A helical surface crowded with acidic side chains and arginines poses a chemical problem: a binder must replace the water around those charges, and a group that attracts one may repel its neighbour. Here the surface belongs to a PhoU domain-containing protein from Actinoalloteichus hoggarensis, and the binder is an antibody Fv. Every structure and outcome below is computed rather than measured.

Target sequence: MSVTDVVQQLRHAYSRLTTARQAAMVAENAIDEGRDVFDRDTMGSLRPQVDQICRLGRDAADDVRLAHIAIVAAQQFIDDYCVAVAGRGLAEFTPALGPSTARSGTPTALEAAPTDTGSPPNTNADRN

Starting Fv: VH: EVKLVESEGGLVQPGSSMKFSCTASGFTFSDYKMAWVRQVPGKGLEWVANIYLSSSSKDYLDSLKSRFIISRDNAKNILYLQMSSLKSEDTATYYCARFDFPQRYQYWGQGTTLTVSS VL: DIVMTQSQKFMSTSVGDRVSVTCKASQNVRKFLAWYQQKPGQSPKALIYSANNRLSGVPDRFTGSGSGTDFTLTINNVQSEDLAYFCQQERYYSRTFGGGTKLEIK

Co-folded model of the target and the binder:
Amino acid sequence: MSVTDVVQQLRHAYSRLTTARQAAMVAENAIDEGRDVFDRDTMGSLRPQVDQICRLGRDAADDVRLAHIAIVAAQQFIDDYCVAVAGRGLAEFTPALGPSTARSGTPTALEAAPTDTGSPPNTNADRN
Amino acid sequence: EVKLVESEGGLVQPGSSMKFSCTASGFTFSDYKMAWVRQVPGKGLEWVANIYLSSSSKDYLDSLKSRFIISRDNAKNILYLQMSSLKSEDTATYYCARFDFPQRYQYWGQGTTLTVSS
Amino acid sequence: DIVMTQSQKFMSTSVGDRVSVTCKASQNVRKFLAWYQQKPGQSPKALIYSANNRLSGVPDRFTGSGSGTDFTLTINNVQSEDLAYFCQQERYYSRTFGGGTKLEIK
Repeated sequence: MSVTDVVQQLRHAYSRLTTARQAAMVAENAIDEGRDVFDRDTMGSLRPQVDQICRLGRDAADDVRLAHIAIVAAQQFIDDYCVAVAGRGLAEFTPALGPSTARSGTPTALEAAPTDTGSPPNTNADRN
Repeated sequence: EVKLVESEGGLVQPGSSMKFSCTASGFTFSDYKMAWVRQVPGKGLEWVANIYLSSSSKDYLDSLKSRFIISRDNAKNILYLQMSSLKSEDTATYYCARFDFPQRYQYWGQGTTLTVSS
Repeated sequence: DIVMTQSQKFMSTSVGDRVSVTCKASQNVRKFLAWYQQKPGQSPKALIYSANNRLSGVPDRFTGSGSGTDFTLTINNVQSEDLAYFCQQERYYSRTFGGGTKLEIK
């Protein structure tokens, strides 16, 4: 398998994780909002059912947050592996390996992927 | 580039009202929970309020919720903080912040200073 | 109503030293704690999320540790600047900050 083939497979895997990260972001926002609303609206209640629902809501929010962290870590691992096998991160390769001859994105975007959430290379959750 | 710019601060008297705005650019504003955080001179950071993606869901620091209203205009990419019945203890630098994944305020404005003094 | 306590407001140190900034939560926040740095006249900058995950571009001389209620930011090879560090919990809806710790560097 050539370096070109490896880089293409790494780009594909990274892209699928970006989609998963976007789904986790949507879920995190919805669960956080639901938990926060319930906690706020039931503050001071002594009912045991309220306590159980609050615990489950916190656990659900925690689980989504942990999943999101894992997805970000996996994207960083893919980029680190690209450095190991090709000598450069994914952002440093030209898009000429695929169907396009133009460079994709900013040159530093992929090595900063966890923080690139507002614009194409540095804001994947933001852009996606 | 993600950019957050707070409106001009000011000097007001106790009991007055004031509204800050924060203009966002470089990202899809409606996809993000936003917050106001303030810093009282000589003290640390204090979370004031946040607002979820919809403009109807909001959280406030309990001591402020009767006087402060956070709101957003997703069409104009603007976050607001309406403050009423201002007190001298509300004197602070107010920051607009974007909540980022995972779990932190990643982007902050430059801050805008409110002084409440007779 | 989660109180975040940074018991040392000021810490004297020297360039090259190793320092530990502590943070205690009044309730269990698991690992959902962030650390921020603030330089004089600047907005806060996030360093670490989820107790021990460094953000991109943060030097590895910053290390976060702890879970539950007791957290530590360890700074190796302290650099010459007056800097403040804040912890923040993200498990509960009131996203409270610690009071901050300022390094006074000789």

Binder residues carry H: for the heavy chain or L: for the light, and target residues have no prefix. Numbering is sequential along each chain, following no antibody scheme. Initially, CDR-H2 faces D32, E33 and D36, CDR-H3 reaches M25, E28 and H68, and CDR-L1 covers D62, R65 and L66. Each round is compared with the baseline, the best design so far.

Round 1 pairs S to T at position H:57 with F to I at position H:101, and the variant is predicted to be affinity-lowering. H:S57 hydrogen-bonds to E33, while H:F101 lies against M25, E28 and H68. The variant cannot be placed reliably, so contacts cannot explain the loss.

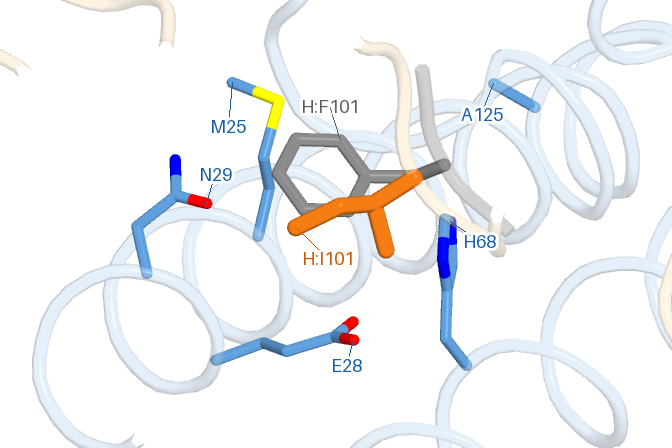
F to I at H:101 near M25, E28 and H68, with the old side chain gray, the new orange and target residues blue. Each close-up shows one of several predicted models, with close polar atoms joined by dashes; a bond that most other predictions lack is treated as absent in the text.

Round 2 tries Y to I at position H:32 and Y to W at position H:52. For predicted binding, the pair is detrimental. H:Y32 has no stable contact, whereas H:Y52 touches D32, E33 and D36 and hydrogen-bonds to D36. Tryptophan might disrupt that bond, but the pose is too uncertain to tell.

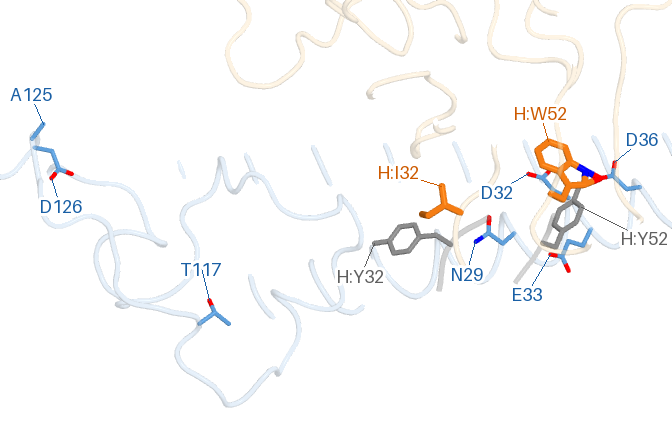
Y to W at H:52 and Y to I at H:32, with D32, E33 and D36.

In round 3, the verdict on Y to L at position L:93 is improved predicted binding. This CDR-L3 tyrosine touches only D36, while leucine meets D32, R35 and D36. The pose shifts and H:F101 reaches N29, so the gain may reflect better seating overall. This becomes the baseline.

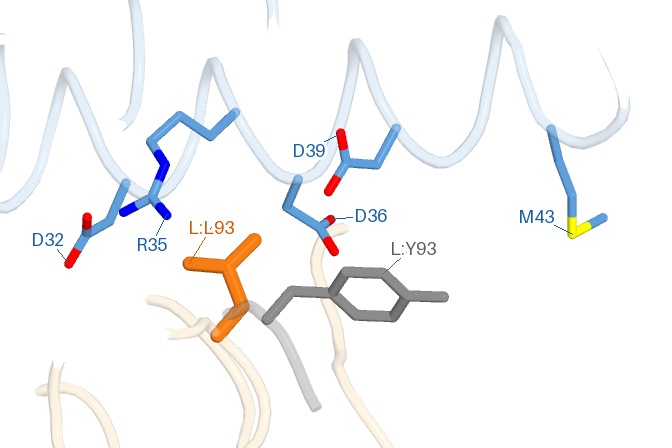
Y to L at L:93, with D32, R35 and D36.

In round 4, Q to S at position H:103 seems to diminish modelled affinity. Glutamine hydrogen-bonds to E28 and rests against R65; serine, probably too short, does neither. H:R104 gains a salt bridge to E28 but also approaches the like-charged R65.

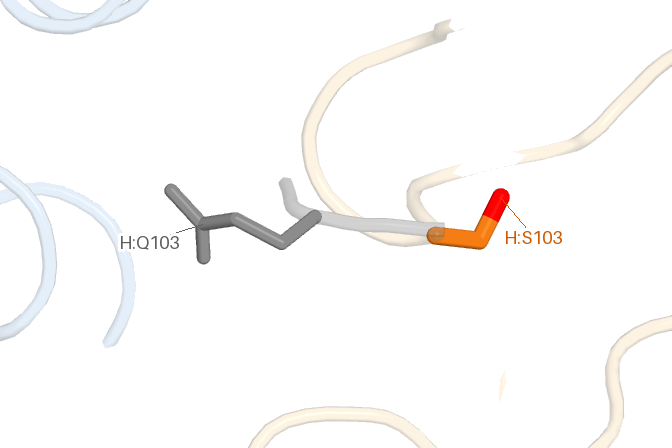
Q to S at H:103, with the old binder overlaid on the new pose.

Carrying K to R at position H:33 and F to Y at position H:101, the round 5 binder is predicted to bind better and becomes the baseline. In CDR-H1, arginine keeps lysine's salt bridge to D32, adds packing there and hydrogen-bonds to N29. Tyrosine retains the ring contacts with M25, E28 and H68 and also bonds to N29. Both add polar contacts, and neither can be credited alone.

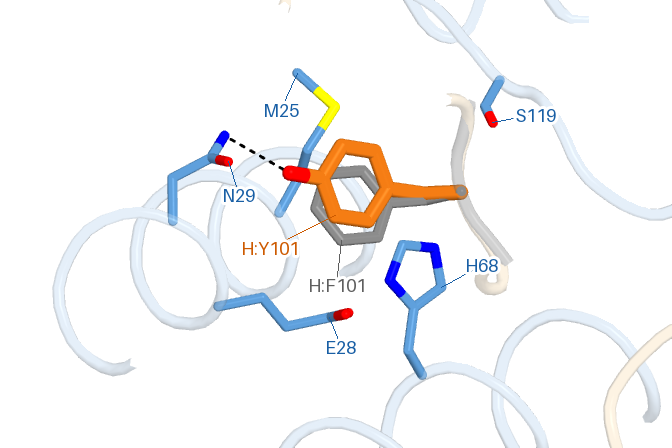
F to Y at H:101, overlaid near M25, E28, N29 and H68.

Round 6 alters the binder by Y to S at position L:49 and L to F at position L:93. Its predicted grip is greatly loosened. Framework residue L:49 loses its glancing contact with I69 and V72, L:93 loses D32, R35 and D36, and H:P102 leaves I69. Lost packing in either region could be responsible.

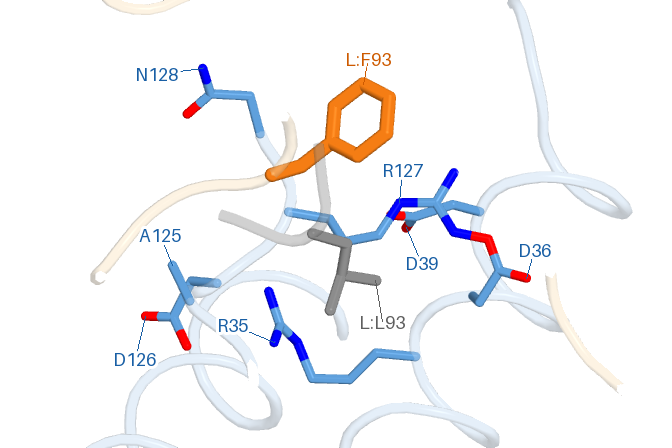
L to F at L:93, with R35, D36 and D39.

Round 7, S to G at position H:55 with L to P at position L:93, is predicted to be affinity-preserving, and the baseline stands. Neither residue at H:55 engages the target steadily. Proline keeps only R35, but new hydrogen bonds from H:Y52 to R35 and H:S57 to D36 may offset the contacts lost as the pose moves.

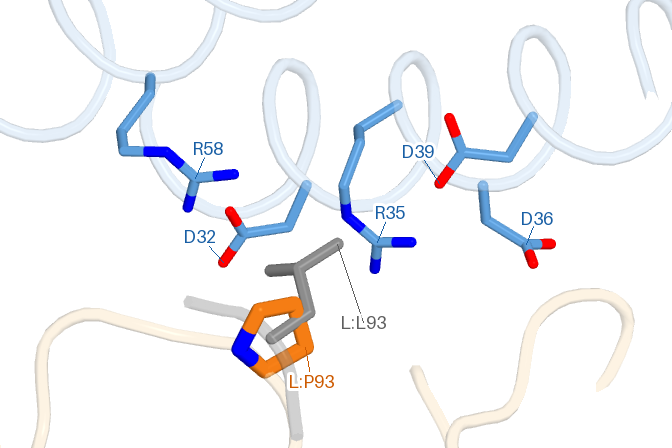
L to P at L:93, with D32, R35 and D36.

Round 8 introduces R to F at both positions L:30 and L:54. For computed binding, this is detrimental. L:30 trades a salt bridge with D62 for packing against L66, while L:54 loses only a marginal contact with R127. The nonpolar contact may not repay the lost charge pair.

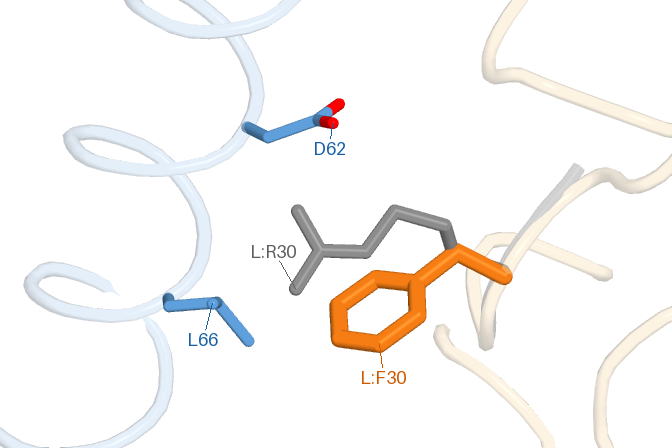
R to F at L:30, with D62 and L66.

In round 9, the verdict on D to S at position H:59 with K to Q at position L:31 is improved predicted binding. Aspartate holds a negative charge beside D36, whereas serine hydrogen-bonds to it, plausibly turning repulsion into attraction. Glutamine meets L66 where lysine has no stable contact, and H:Y52 gains a bond to D36. The contributions cannot be separated, and both substitutions enter the baseline.

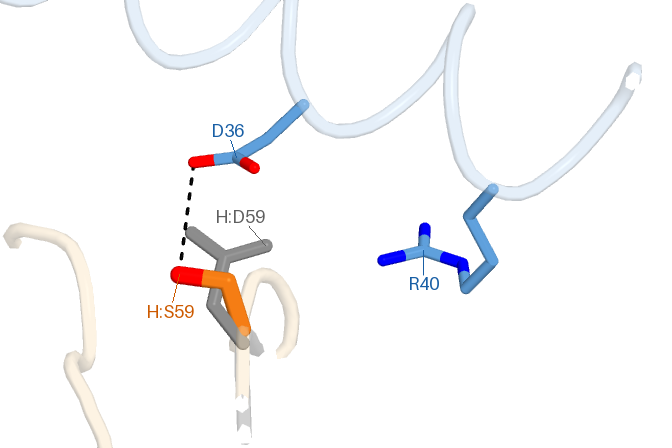
D to S at H:59, with D36 and R40.

In round 10, P to A at position H:102 with R to L at position L:91 seems to diminish modelled affinity sharply. Proline covers the nonpolar I69 and V72; alanine touches H68 instead. Leucine keeps the backbone bond to R35 and removes a like charge near R58, but forfeits the D62 salt bridge. The combined losses apparently outweigh that relief.

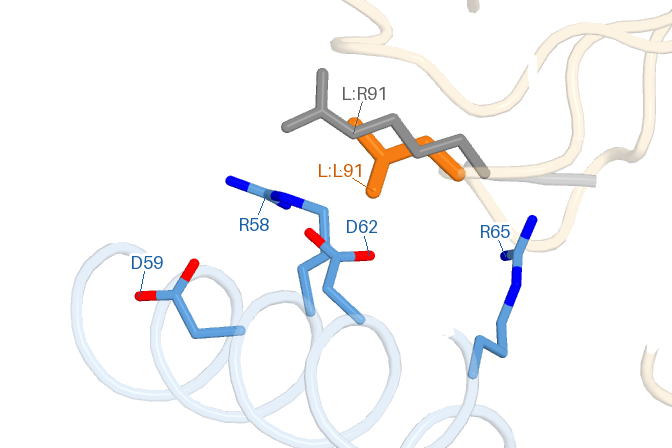
R to L at L:91, with R58, D59, D62 and R65.

Carrying Y to T at position H:52 and R to E at position L:95, the round 11 binder is expected to bind far worse than the baseline. Threonine retains E33 but loses tyrosine's hydrogen bonds to D36 and the D32 backbone. Glutamate gives up arginine's salt bridges to both aspartates, which probably repel it. Both substitutions withdraw partners from the same acidic patch.

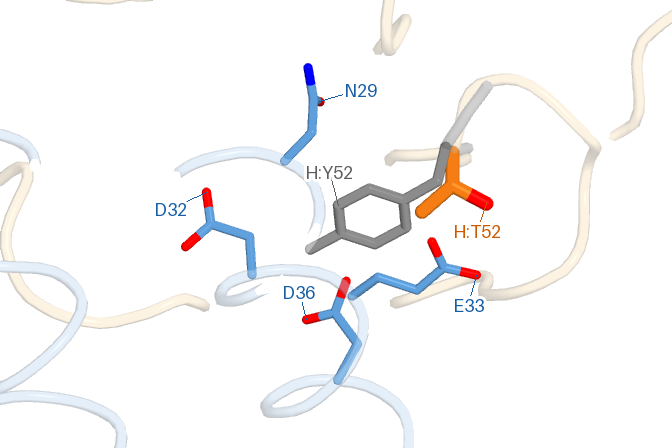
Y to T at H:52, with N29, D32, E33 and D36.

Round 12 alters the binder by D to Q at position H:31 and R to I at position H:33, loosening its predicted grip. H:D31 only grazes N29, P99 and S100, and glutamine instead bonds to T123. Isoleucine touches N29, but its hydrocarbon side chain can replace neither arginine's hydrogen bond there nor its salt bridge to D32.

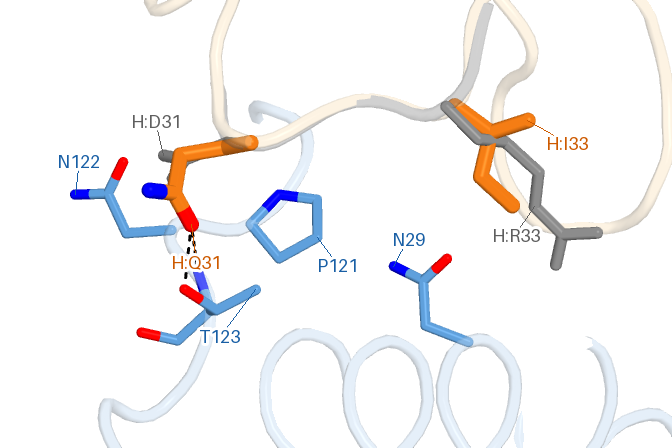
D to Q at H:31 and R to I at H:33, overlaid near N29 and T123.

The round 13 variant, F to T at position L:32, is predicted to be affinity-lowering. Phenylalanine spreads across D62, R65 and L66, while threonine reaches only R65. A short, branched side chain probably covers too little of this surface.

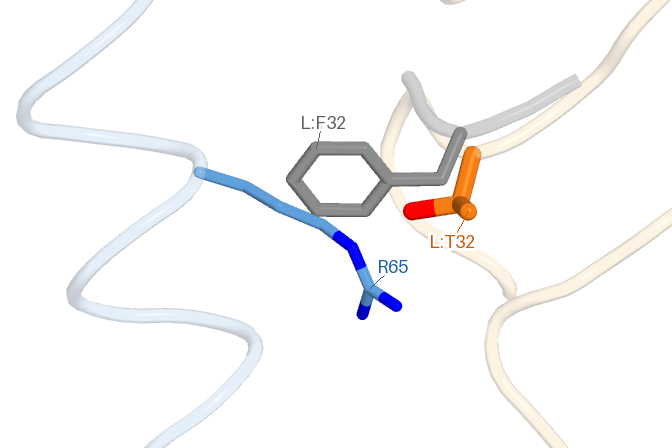
F to T at L:32, overlaid near R65.

Round 14 tries F to M at position L:32. For predicted binding it is neutral, and phenylalanine stays. Methionine preserves the contacts with D62, R65 and L66. Set beside threonine, this suggests that nonpolar reach matters here more than aromaticity.

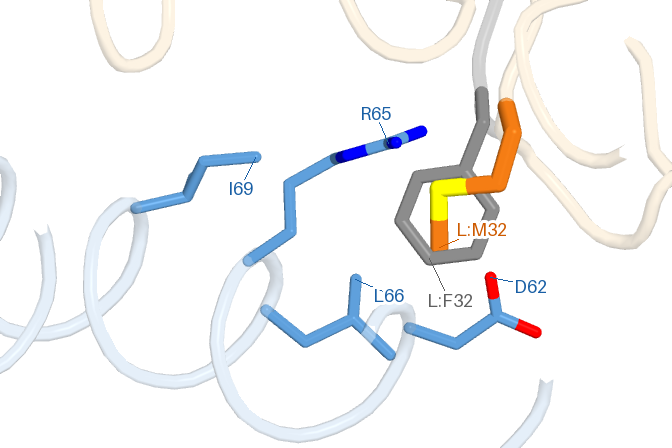
F to M at L:32, with D62, R65, L66 and I69.

In round 15, the verdict on S to H at position H:59 is reduced predicted binding. Both residues touch and hydrogen-bond to D36, so their own contacts do not explain it. The larger ring may disturb H:Y52, which loses its bonds to D36 and the D32 backbone, although it gains another to D32.

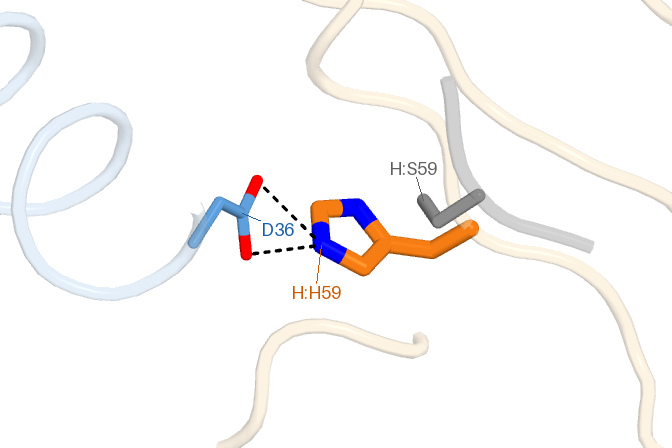
S to H at H:59, overlaid near D36.

In round 16, L to Y at position L:93 seems to leave modelled affinity intact, and leucine stays. Tyrosine keeps D36 and exchanges R35 for D39, R40 and M43. Leucine's advantage in round 3 does not recur, suggesting that it depends on the rest of the interface, which has since changed.

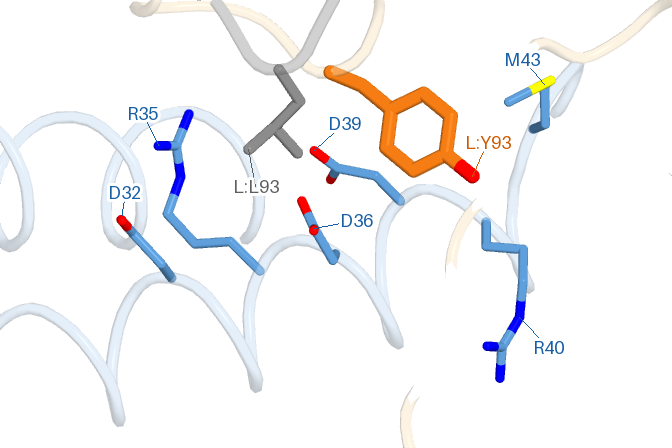
L to Y at L:93, with D36, D39, R40 and M43.

Carrying D to Q at position H:31 alone, the round 17 binder is predicted to bind like the baseline, which is retained. Aspartate's faint contacts disappear, and glutamine forms no lasting ones. This points to the removal of H:R33 as the likely cause of the loss in round 12.

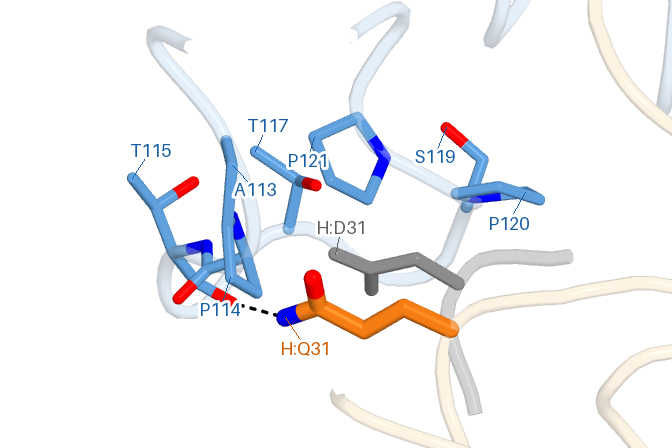
D to Q at H:31, with T115, T117, S119 and P120.

The best design is therefore that of round 9, with a confidently modelled interface and far better predicted binding than the start. It carries K to R at H:33, D to S at H:59, F to Y at H:101, K to Q at L:31 and Y to L at L:93.

Final Fv: VH: EVKLVESEGGLVQPGSSMKFSCTASGFTFSDYRMAWVRQVPGKGLEWVANIYLSSSSKSYLDSLKSRFIISRDNAKNILYLQMSSLKSEDTATYYCARFDYPQRYQYWGQGTTLTVSS VL: DIVMTQSQKFMSTSVGDRVSVTCKASQNVRQFLAWYQQKPGQSPKALIYSANNRLSGVPDRFTGSGSGTDFTLTINNVQSEDLAYFCQQERYLSRTFGGGTKLEIK

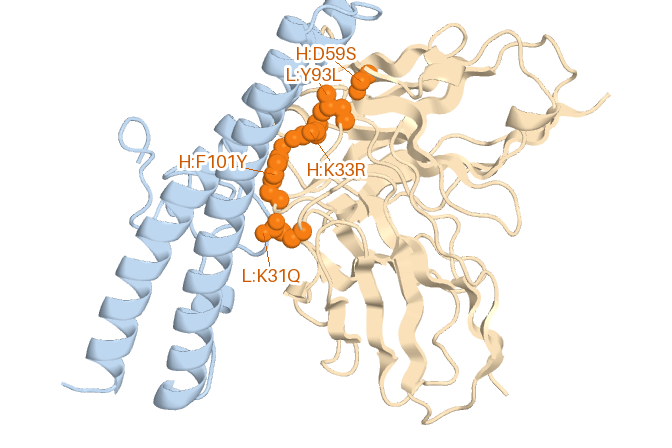
The final complex, with the target pale blue, the binder pale orange and substituted side chains as orange spheres.

The predictions favor cations and hydrogen-bond donors around N29, D32, E33 and D36: arginine at H:33 and L:95, tyrosine at H:52, and a small, neutral serine at H:59. Near E28, they favor tyrosine at H:101 and the polar reach of glutamine at H:103. Along the stretch from D62 to V72, they favor arginines at L:30 and L:91 to pair with D62, a large nonpolar residue such as phenylalanine or methionine at L:32, and proline at H:102 against I69 and V72. Many of these preferences rest on paired substitutions and remain inferences.

H:31 tolerates glutamine, and L:93 accepts leucine, proline or tyrosine depending on context. The predictions argue against placing acids beside D36, trading salt bridges for hydrophobic side chains, enlarging H:59, and shortening the side chains at H:103 and L:32.